Side-chain swaps in a minibinder against ribosomal protein eL33

The target is large ribosomal subunit protein eL33 from Methanopyrus kandleri.

Target sequence: MSEVKRGVIVNYRMGRHTQDPRQCIIEFEGVESRSEAAQLIGKEVIWKHPETGKVIRGKVVDTHGNNGAVRVRFERGLPGQALGTEVTLK

Starting binder sequence: EPPPPSPIVIKIMFRHYKRRYRELMRSGGLTRREARRLRREFRRLERMYNNGSLDDPEFRREMGREFKRFYRILERLERLVRERQ

Predicted complex (target, then binder):
Amino acid sequence: MSEVKRGVIVNYRMGRHTQDPRQCIIEFEGVESRSEAAQLIGKEVIWKHPETGKVIRGKVVDTHGNNGAVRVRFERGLPGQALGTEVTLK
Amino acid sequence: EPPPPSPIVIKIMFRHYKRRYRELMRSGGLTRREARRLRREFRRLERMYNNGSLDDPEFRREMGREFKRFYRILERLERLVRERQ
């Protein structure tokens, strides 16, 4: 409960057919089922730029697939180099 | 230059790409040539992951670059399969 969970931007929702470019697919340490992922809905996610320290906040809006990934909507679109970068769950 | 990815990032990314690789190979939507290429590229990524040390920041940096390369290949092939189906 007090432990900060770490996650990774594993995919963007960007592309010709995306409806919301602020959304990313994120996998969190230890979260490997849809049931576990559903418990994260509504929680805040913090992305911190690895070079500048700039913070962009987001919120878990839904599960993604059956293997524990979640869809997160950020305040702003993440920069194009955010793939494979770390986030934290507040 | 950005810091190398942490070990946990490397682990999560490899697990993620392995799963997408398997799903795409099982989809039935790849041509024979596309499947051979994807298998070759994933086996290269897997060998690098298995043979490197997560304690080595230079390995993690190299692995991060290889993940970005693999992502581009995977995205292109996944898109082609979606468009065929």

All structures and outcomes here come from computation, and none is measured.

Trial 1 makes two swaps in the binder's first helix, p.Ile8Val and p.Arg20Tyr. Ile8 rests against target Arg6 and Glu29, while Arg20 grazes target Val10 and Asn11. Introducing the pair is predicted to lower binding, so the starting design remains the baseline. Val8 keeps the same partners and Tyr20 brushes target Asn11 and Arg13, but binder Met13 loses its packing on target Val10. The smaller valine may fill its site less well, though either swap could be responsible.

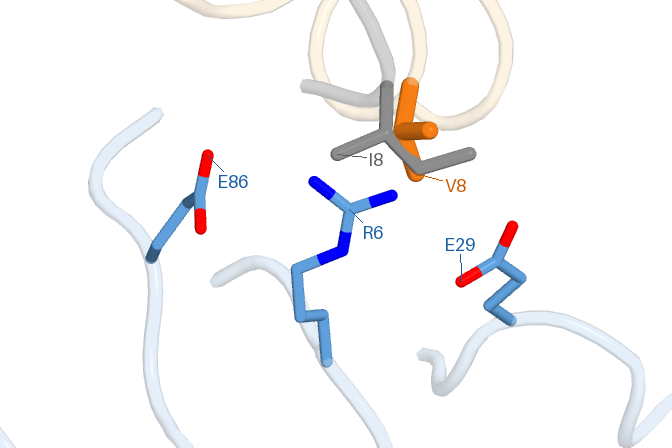
The p.Ile8Val swap beside target Arg6, Glu29 and Glu86, with the old side chain gray, the new one orange and target residues blue. The close-ups each come from a single predicted structure, whose polar contacts are dashed; the text goes by what most predictions agree on, which may be fewer bonds.

Trial 2 combines p.Val9Ile and p.Tyr71Gln. Val9, in the first helix, contacts target Val8 and Glu86. Tyr71, in the third, hydrogen-bonds to target Asn11 and leans on target Leu83. In the model, this variant engages the target less strongly than the baseline does, and it is dropped. Ile9 retains valine's partners, whereas Gln71 loses both of tyrosine's and only skims target Val10. Taking a ring away from the hydrophobic Leu83 is a plausible cost, but the extra bulk at binder position 9 may also matter.

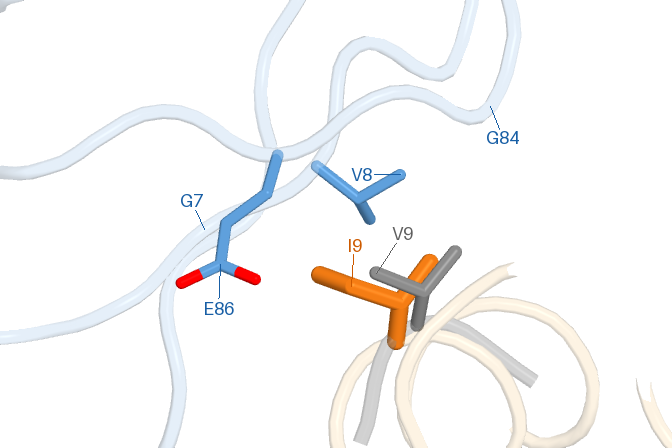
The p.Val9Ile swap with target Gly7, Val8, Gly84 and Glu86.

Trial 3 pairs p.Ile8Leu with p.Lys68His. Ile8 lies against target Arg6 and Glu29, and Lys68, in the third helix, only just reaches target Leu83. This form of the binder is predicted to grip the target more tightly, and it becomes the baseline. Leu8 has the same neighbors as before, while His68 now settles against Leu83. A compact ring may suit that nonpolar side chain better than a flexible, charged lysine, although leucine's different branching could equally explain the gain.

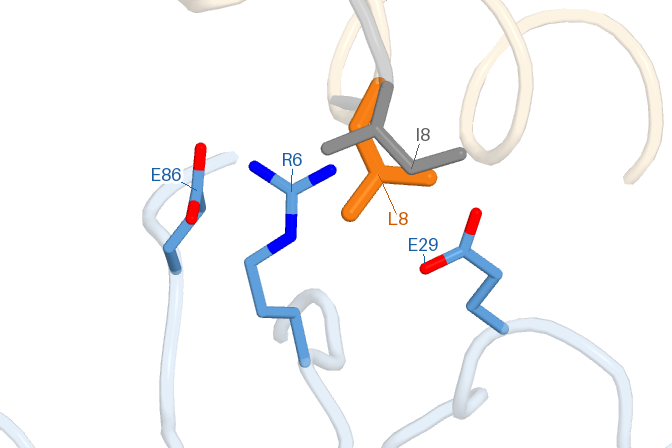
The p.Ile8Leu swap with target Arg6, Glu29 and Glu86.

Trial 4 tests p.Tyr71His alone. In the current baseline, Tyr71 sits against target Leu83. Introducing histidine is expected to raise binding slightly, and the swap is carried forward. His71 also rests on Leu83, so the contacts don't explain the small gain. They do suggest that a smaller ring can preserve the packing that glutamine gives up.

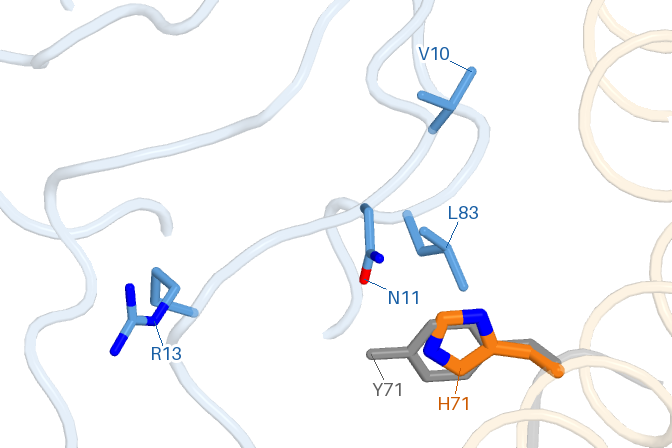
The p.Tyr71His swap with target Val10, Asn11, Arg13 and Leu83.

Trial 5 makes p.Val9Ala and p.Val81Ala. Val9 touches target Val8, Gly84 and Glu86, while Val81, in the third helix, has no lasting contact with the target. The modelled variant engages the target about as strongly as the baseline does, and it is not kept. Ala9 reaches only target Val8, and Ala81 stays out of contact. Binder Leu8 picks up target Glu86, which may help offset the loss at position 9.

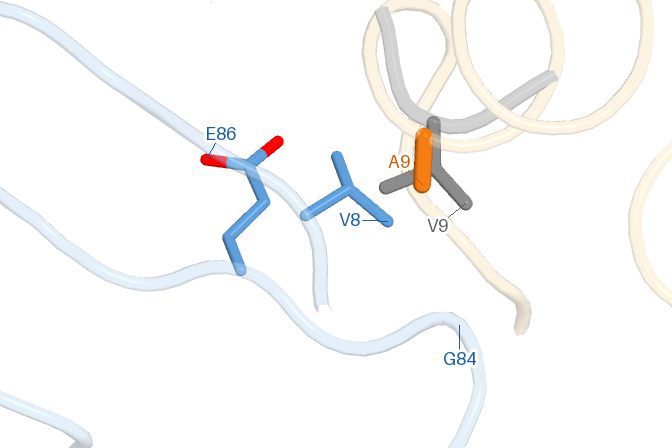
The p.Val9Ala swap with target Val8, Gly84 and Glu86.

Trial 6 is p.Glu1His, at the tip of the binder's opening loop, where Glu1 grazes target Glu51. This form is predicted to grip about as tightly, so the baseline stands. His1 finds no steady partner, and binder His68 slips off target Leu83. Removing a negative charge near another might seem helpful, but this encounter is probably too glancing to count for much.

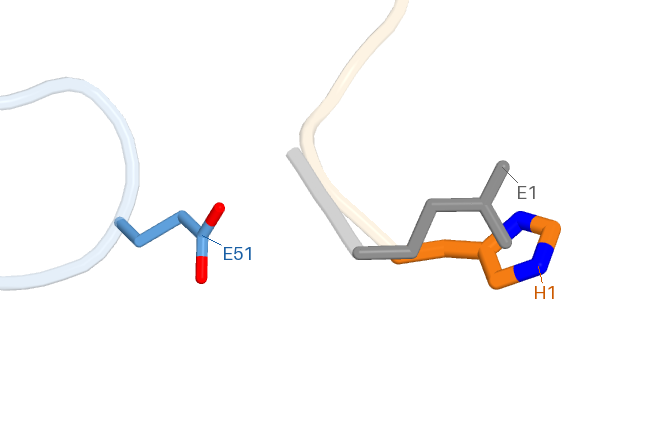
The p.Glu1His swap with target Glu51.

Trial 7 brings together p.Arg20His and p.His68Leu. Arg20 lightly touches target Val10 and Asn11, and His68 lies on target Leu83. Introducing both is predicted to leave binding essentially intact, and neither is adopted. His20 brushes Asn11, Leu68 contacts target Gln81 as well as Leu83, and binder His71 and Glu75 gain hydrogen bonds to target Asn11 and Gln19, respectively. Leucine seems a workable partner for this patch, yet the added contacts bring no net gain.

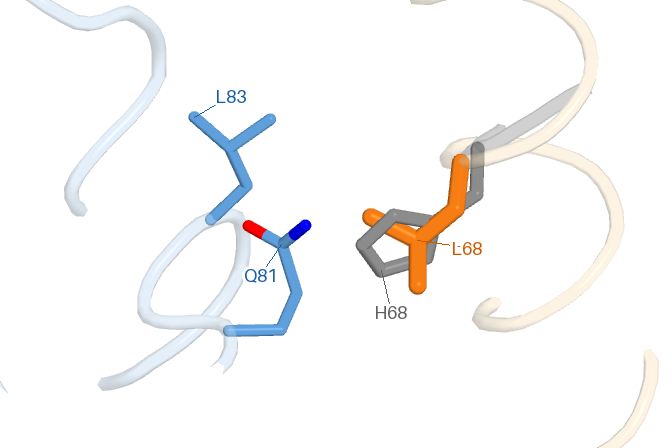
The p.His68Leu swap with target Gln81 and Leu83.

Trial 8 couples p.Val9Ala with p.Glu23Ala, both in the first helix. Val9 meets target Val8, Gly84 and Glu86, and Glu23 skims target Asn67. This variant is computed to engage the target about as strongly as the baseline, which stays in place. Ala9 again keeps only target Val8, and Ala23 has no stable contact. Two neutral results with different accompanying swaps suggest that position 9 tolerates a smaller side chain.

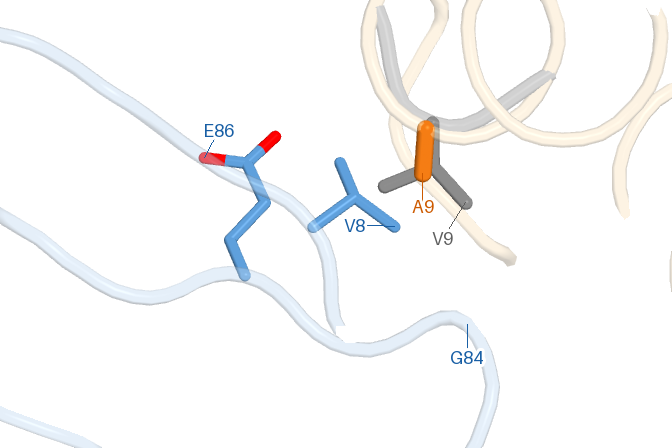
The p.Val9Ala swap beside target Val8, Gly84 and Glu86.

Trial 9 changes the first helix with p.Met13Lys and p.Arg19His. Met13 nestles against target Val8, Val10 and Gly84, while Arg19 forms a salt bridge with target Glu27 and lies along target Asn67. This form is predicted to grip far less tightly and is discarded. Lys13 only grazes Gly84, and His19 hydrogen-bonds to Asn67 but lacks the salt bridge. The whole binder shifts, and its Pro2 and Pro3 leave target Glu51 and Pro50. Putting a charge on a hydrophobic patch and breaking an ion pair are both likely costs, and this trial cannot separate them.

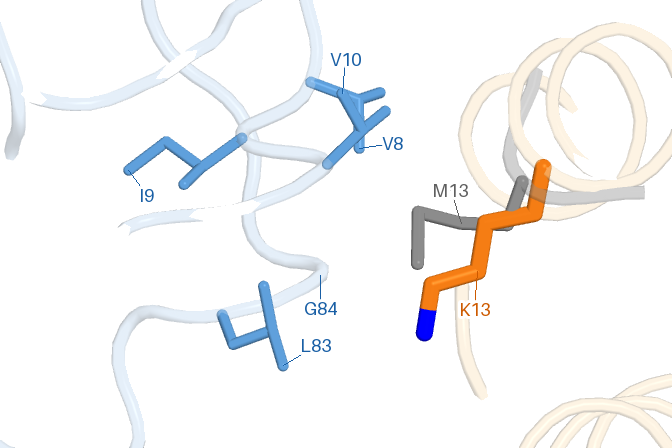
The p.Met13Lys swap with target Val8, Ile9, Val10, Leu83 and Gly84.

Trial 10 tries p.Met13Phe by itself, replacing the methionine that covers target Val8, Val10 and Gly84. Introducing it is expected to lower binding sharply, so the baseline keeps Met13. Phe13 holds all those partners and adds target Leu83. However, binder His16 loses a hydrogen bond to the backbone of target Val10, and binder Pro2 and Pro3 again lose their contacts. The rigid ring probably cannot fit as flexible methionine does without disturbing the rest of the interface, so hydrophobicity alone seems insufficient here.

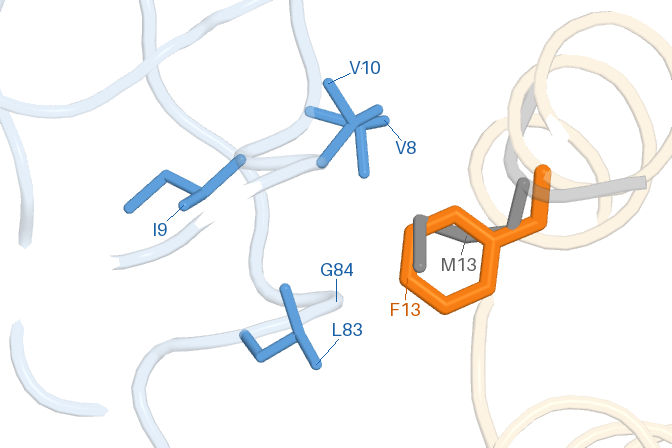
The p.Met13Phe swap with target Val8, Ile9, Val10, Leu83 and Gly84.

Trial 11 combines p.Glu1Gly and p.Tyr17Leu. Glu1 makes a faint contact with target Glu51, as does Tyr17, in the first helix, with target Val10 and Leu83. In the prediction, this variant engages the target more strongly than the baseline does, and both swaps are carried forward. Gly1 still skims Glu51, Leu17 has no steady target contact, and binder His68 gains a hydrogen bond to the backbone of Leu83. Removing the tyrosine may let His68 settle better, or losing the glutamate may ease repulsion, though the neutral p.Glu1His result argues against charge alone.

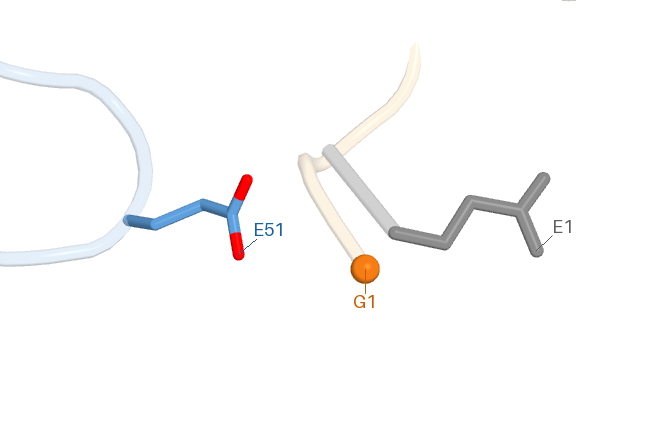
The p.Glu1Gly swap with target Glu51.

Trial 12 is p.Leu8Val, where the leucine rests against target Arg6 and Glu29. The valine form is predicted to grip less tightly, so Leu8 stays. The valine touches the same residues, but binder Val9 loses contact with target Gly84. A shorter, beta-branched side chain probably covers the long arginine and glutamate side chains less well. This isolated swap also makes valine a likely contributor to the loss in trial 1.

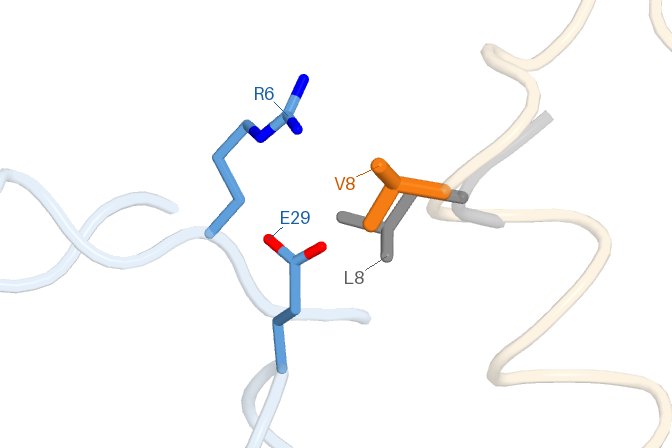
The p.Leu8Val swap with target Arg6 and Glu29.

Trial 13 makes p.Asp55Glu and p.His68Lys. Asp55 sits in a binder loop without a regular target partner, while His68 lies on target Leu83 and hydrogen-bonds to its backbone. Introducing the pair is predicted to leave binding about the same, and the baseline is unchanged. Glu55 stays out of contact, and Lys68 only brushes target Gln81 and Leu83. Binder Met13 now reaches Leu83 and binder His71 meets target Asn11, which may compensate. His68 therefore looks replaceable, a reason not to credit it alone for trial 3.

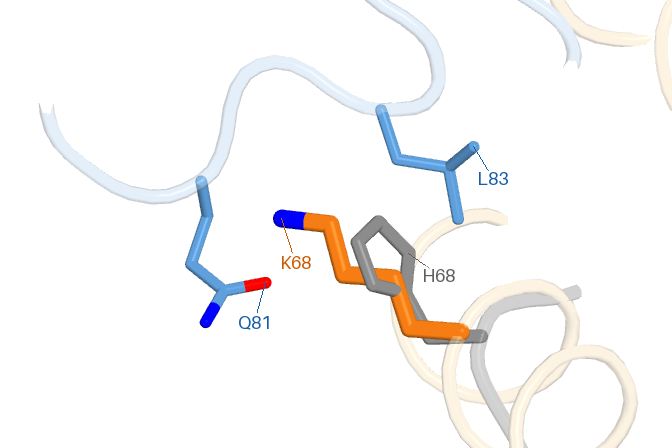
The p.His68Lys swap with target Gln81 and Leu83.

Trial 14 pairs p.Arg19His with p.Arg20Ile. Arg19 makes its salt bridge to target Glu27 and contacts target Asn67, while Arg20 grazes target Val10 and Asn11. The modelled variant engages the target far less strongly than the baseline does, and it is dropped. His19 keeps only a faint touch on Asn67, and Ile20 has no lasting contact. Binder Arg82 also ends up near the like-charged target Arg16. Histidine is shorter than arginine and mostly neutral, so the lost salt bridge is the likeliest cause, though p.Arg19His is never tested alone.

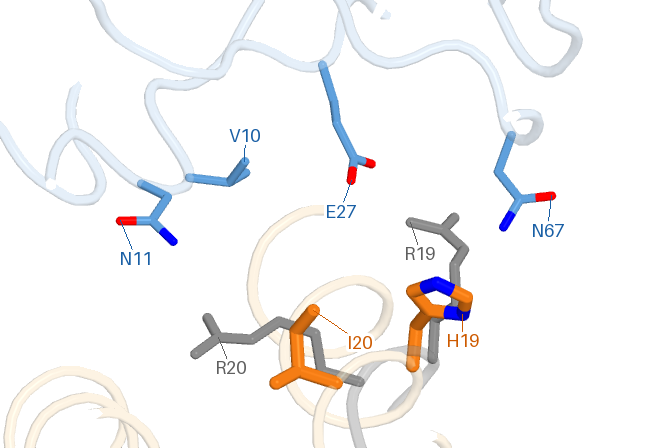
The p.Arg19His and p.Arg20Ile swaps with target Val10, Asn11, Glu27 and Asn67.

The best design overall is the one from trial 11, carrying p.Glu1Gly, p.Ile8Leu, p.Tyr17Leu, p.Lys68His and p.Tyr71His. It is predicted to bind far better than the starting design, and its interface is modelled with confidence.

Final binder sequence: GPPPPSPLVIKIMFRHLKRRYRELMRSGGLTRREARRLRREFRRLERMYNNGSLDDPEFRREMGREFHRFHRILERLERLVRERQ

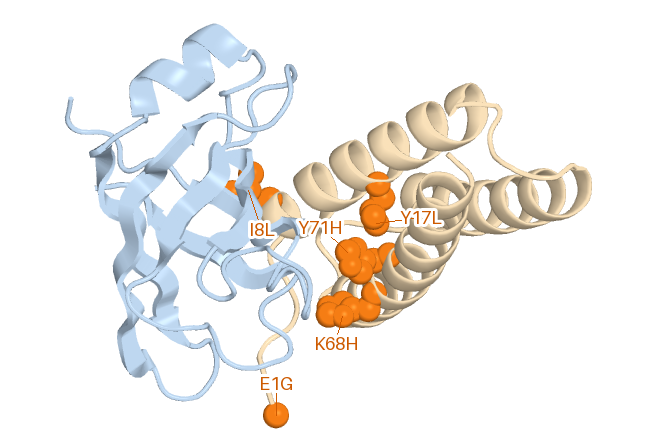
The whole final complex, with the target pale blue, the binder pale orange and the side chains that differ from the start as orange spheres.

For this target, the predictions favor a first helix that lays aliphatic side chains across the target's strands. That means leucine at binder position 8 against target Arg6 and Glu29, valine or alanine at 9, and flexible methionine at 13 over target Val8, Val10 and Gly84. Farther along, they favor arginine at 19 to pair with target Glu27. Other binder contacts are present but untested by swaps: Ser6 with target Glu86, Ile12 with target Val8, Arg15 with target Glu27 and Glu32, and His16 with target Val10 and Glu27.

On the third helix, the predictions favor covering target Leu83 with a ring at binder position 71, histidine slightly ahead of tyrosine, while position 68 appears to accept histidine, leucine or lysine. Glycine at 1 and leucine at 17 are favored as a pair. The clearest things to avoid are valine at 8 and phenylalanine at 13. Lysine at 13, histidine at 19 and glutamine at 71 also look unfavorable, though that evidence comes from paired swaps.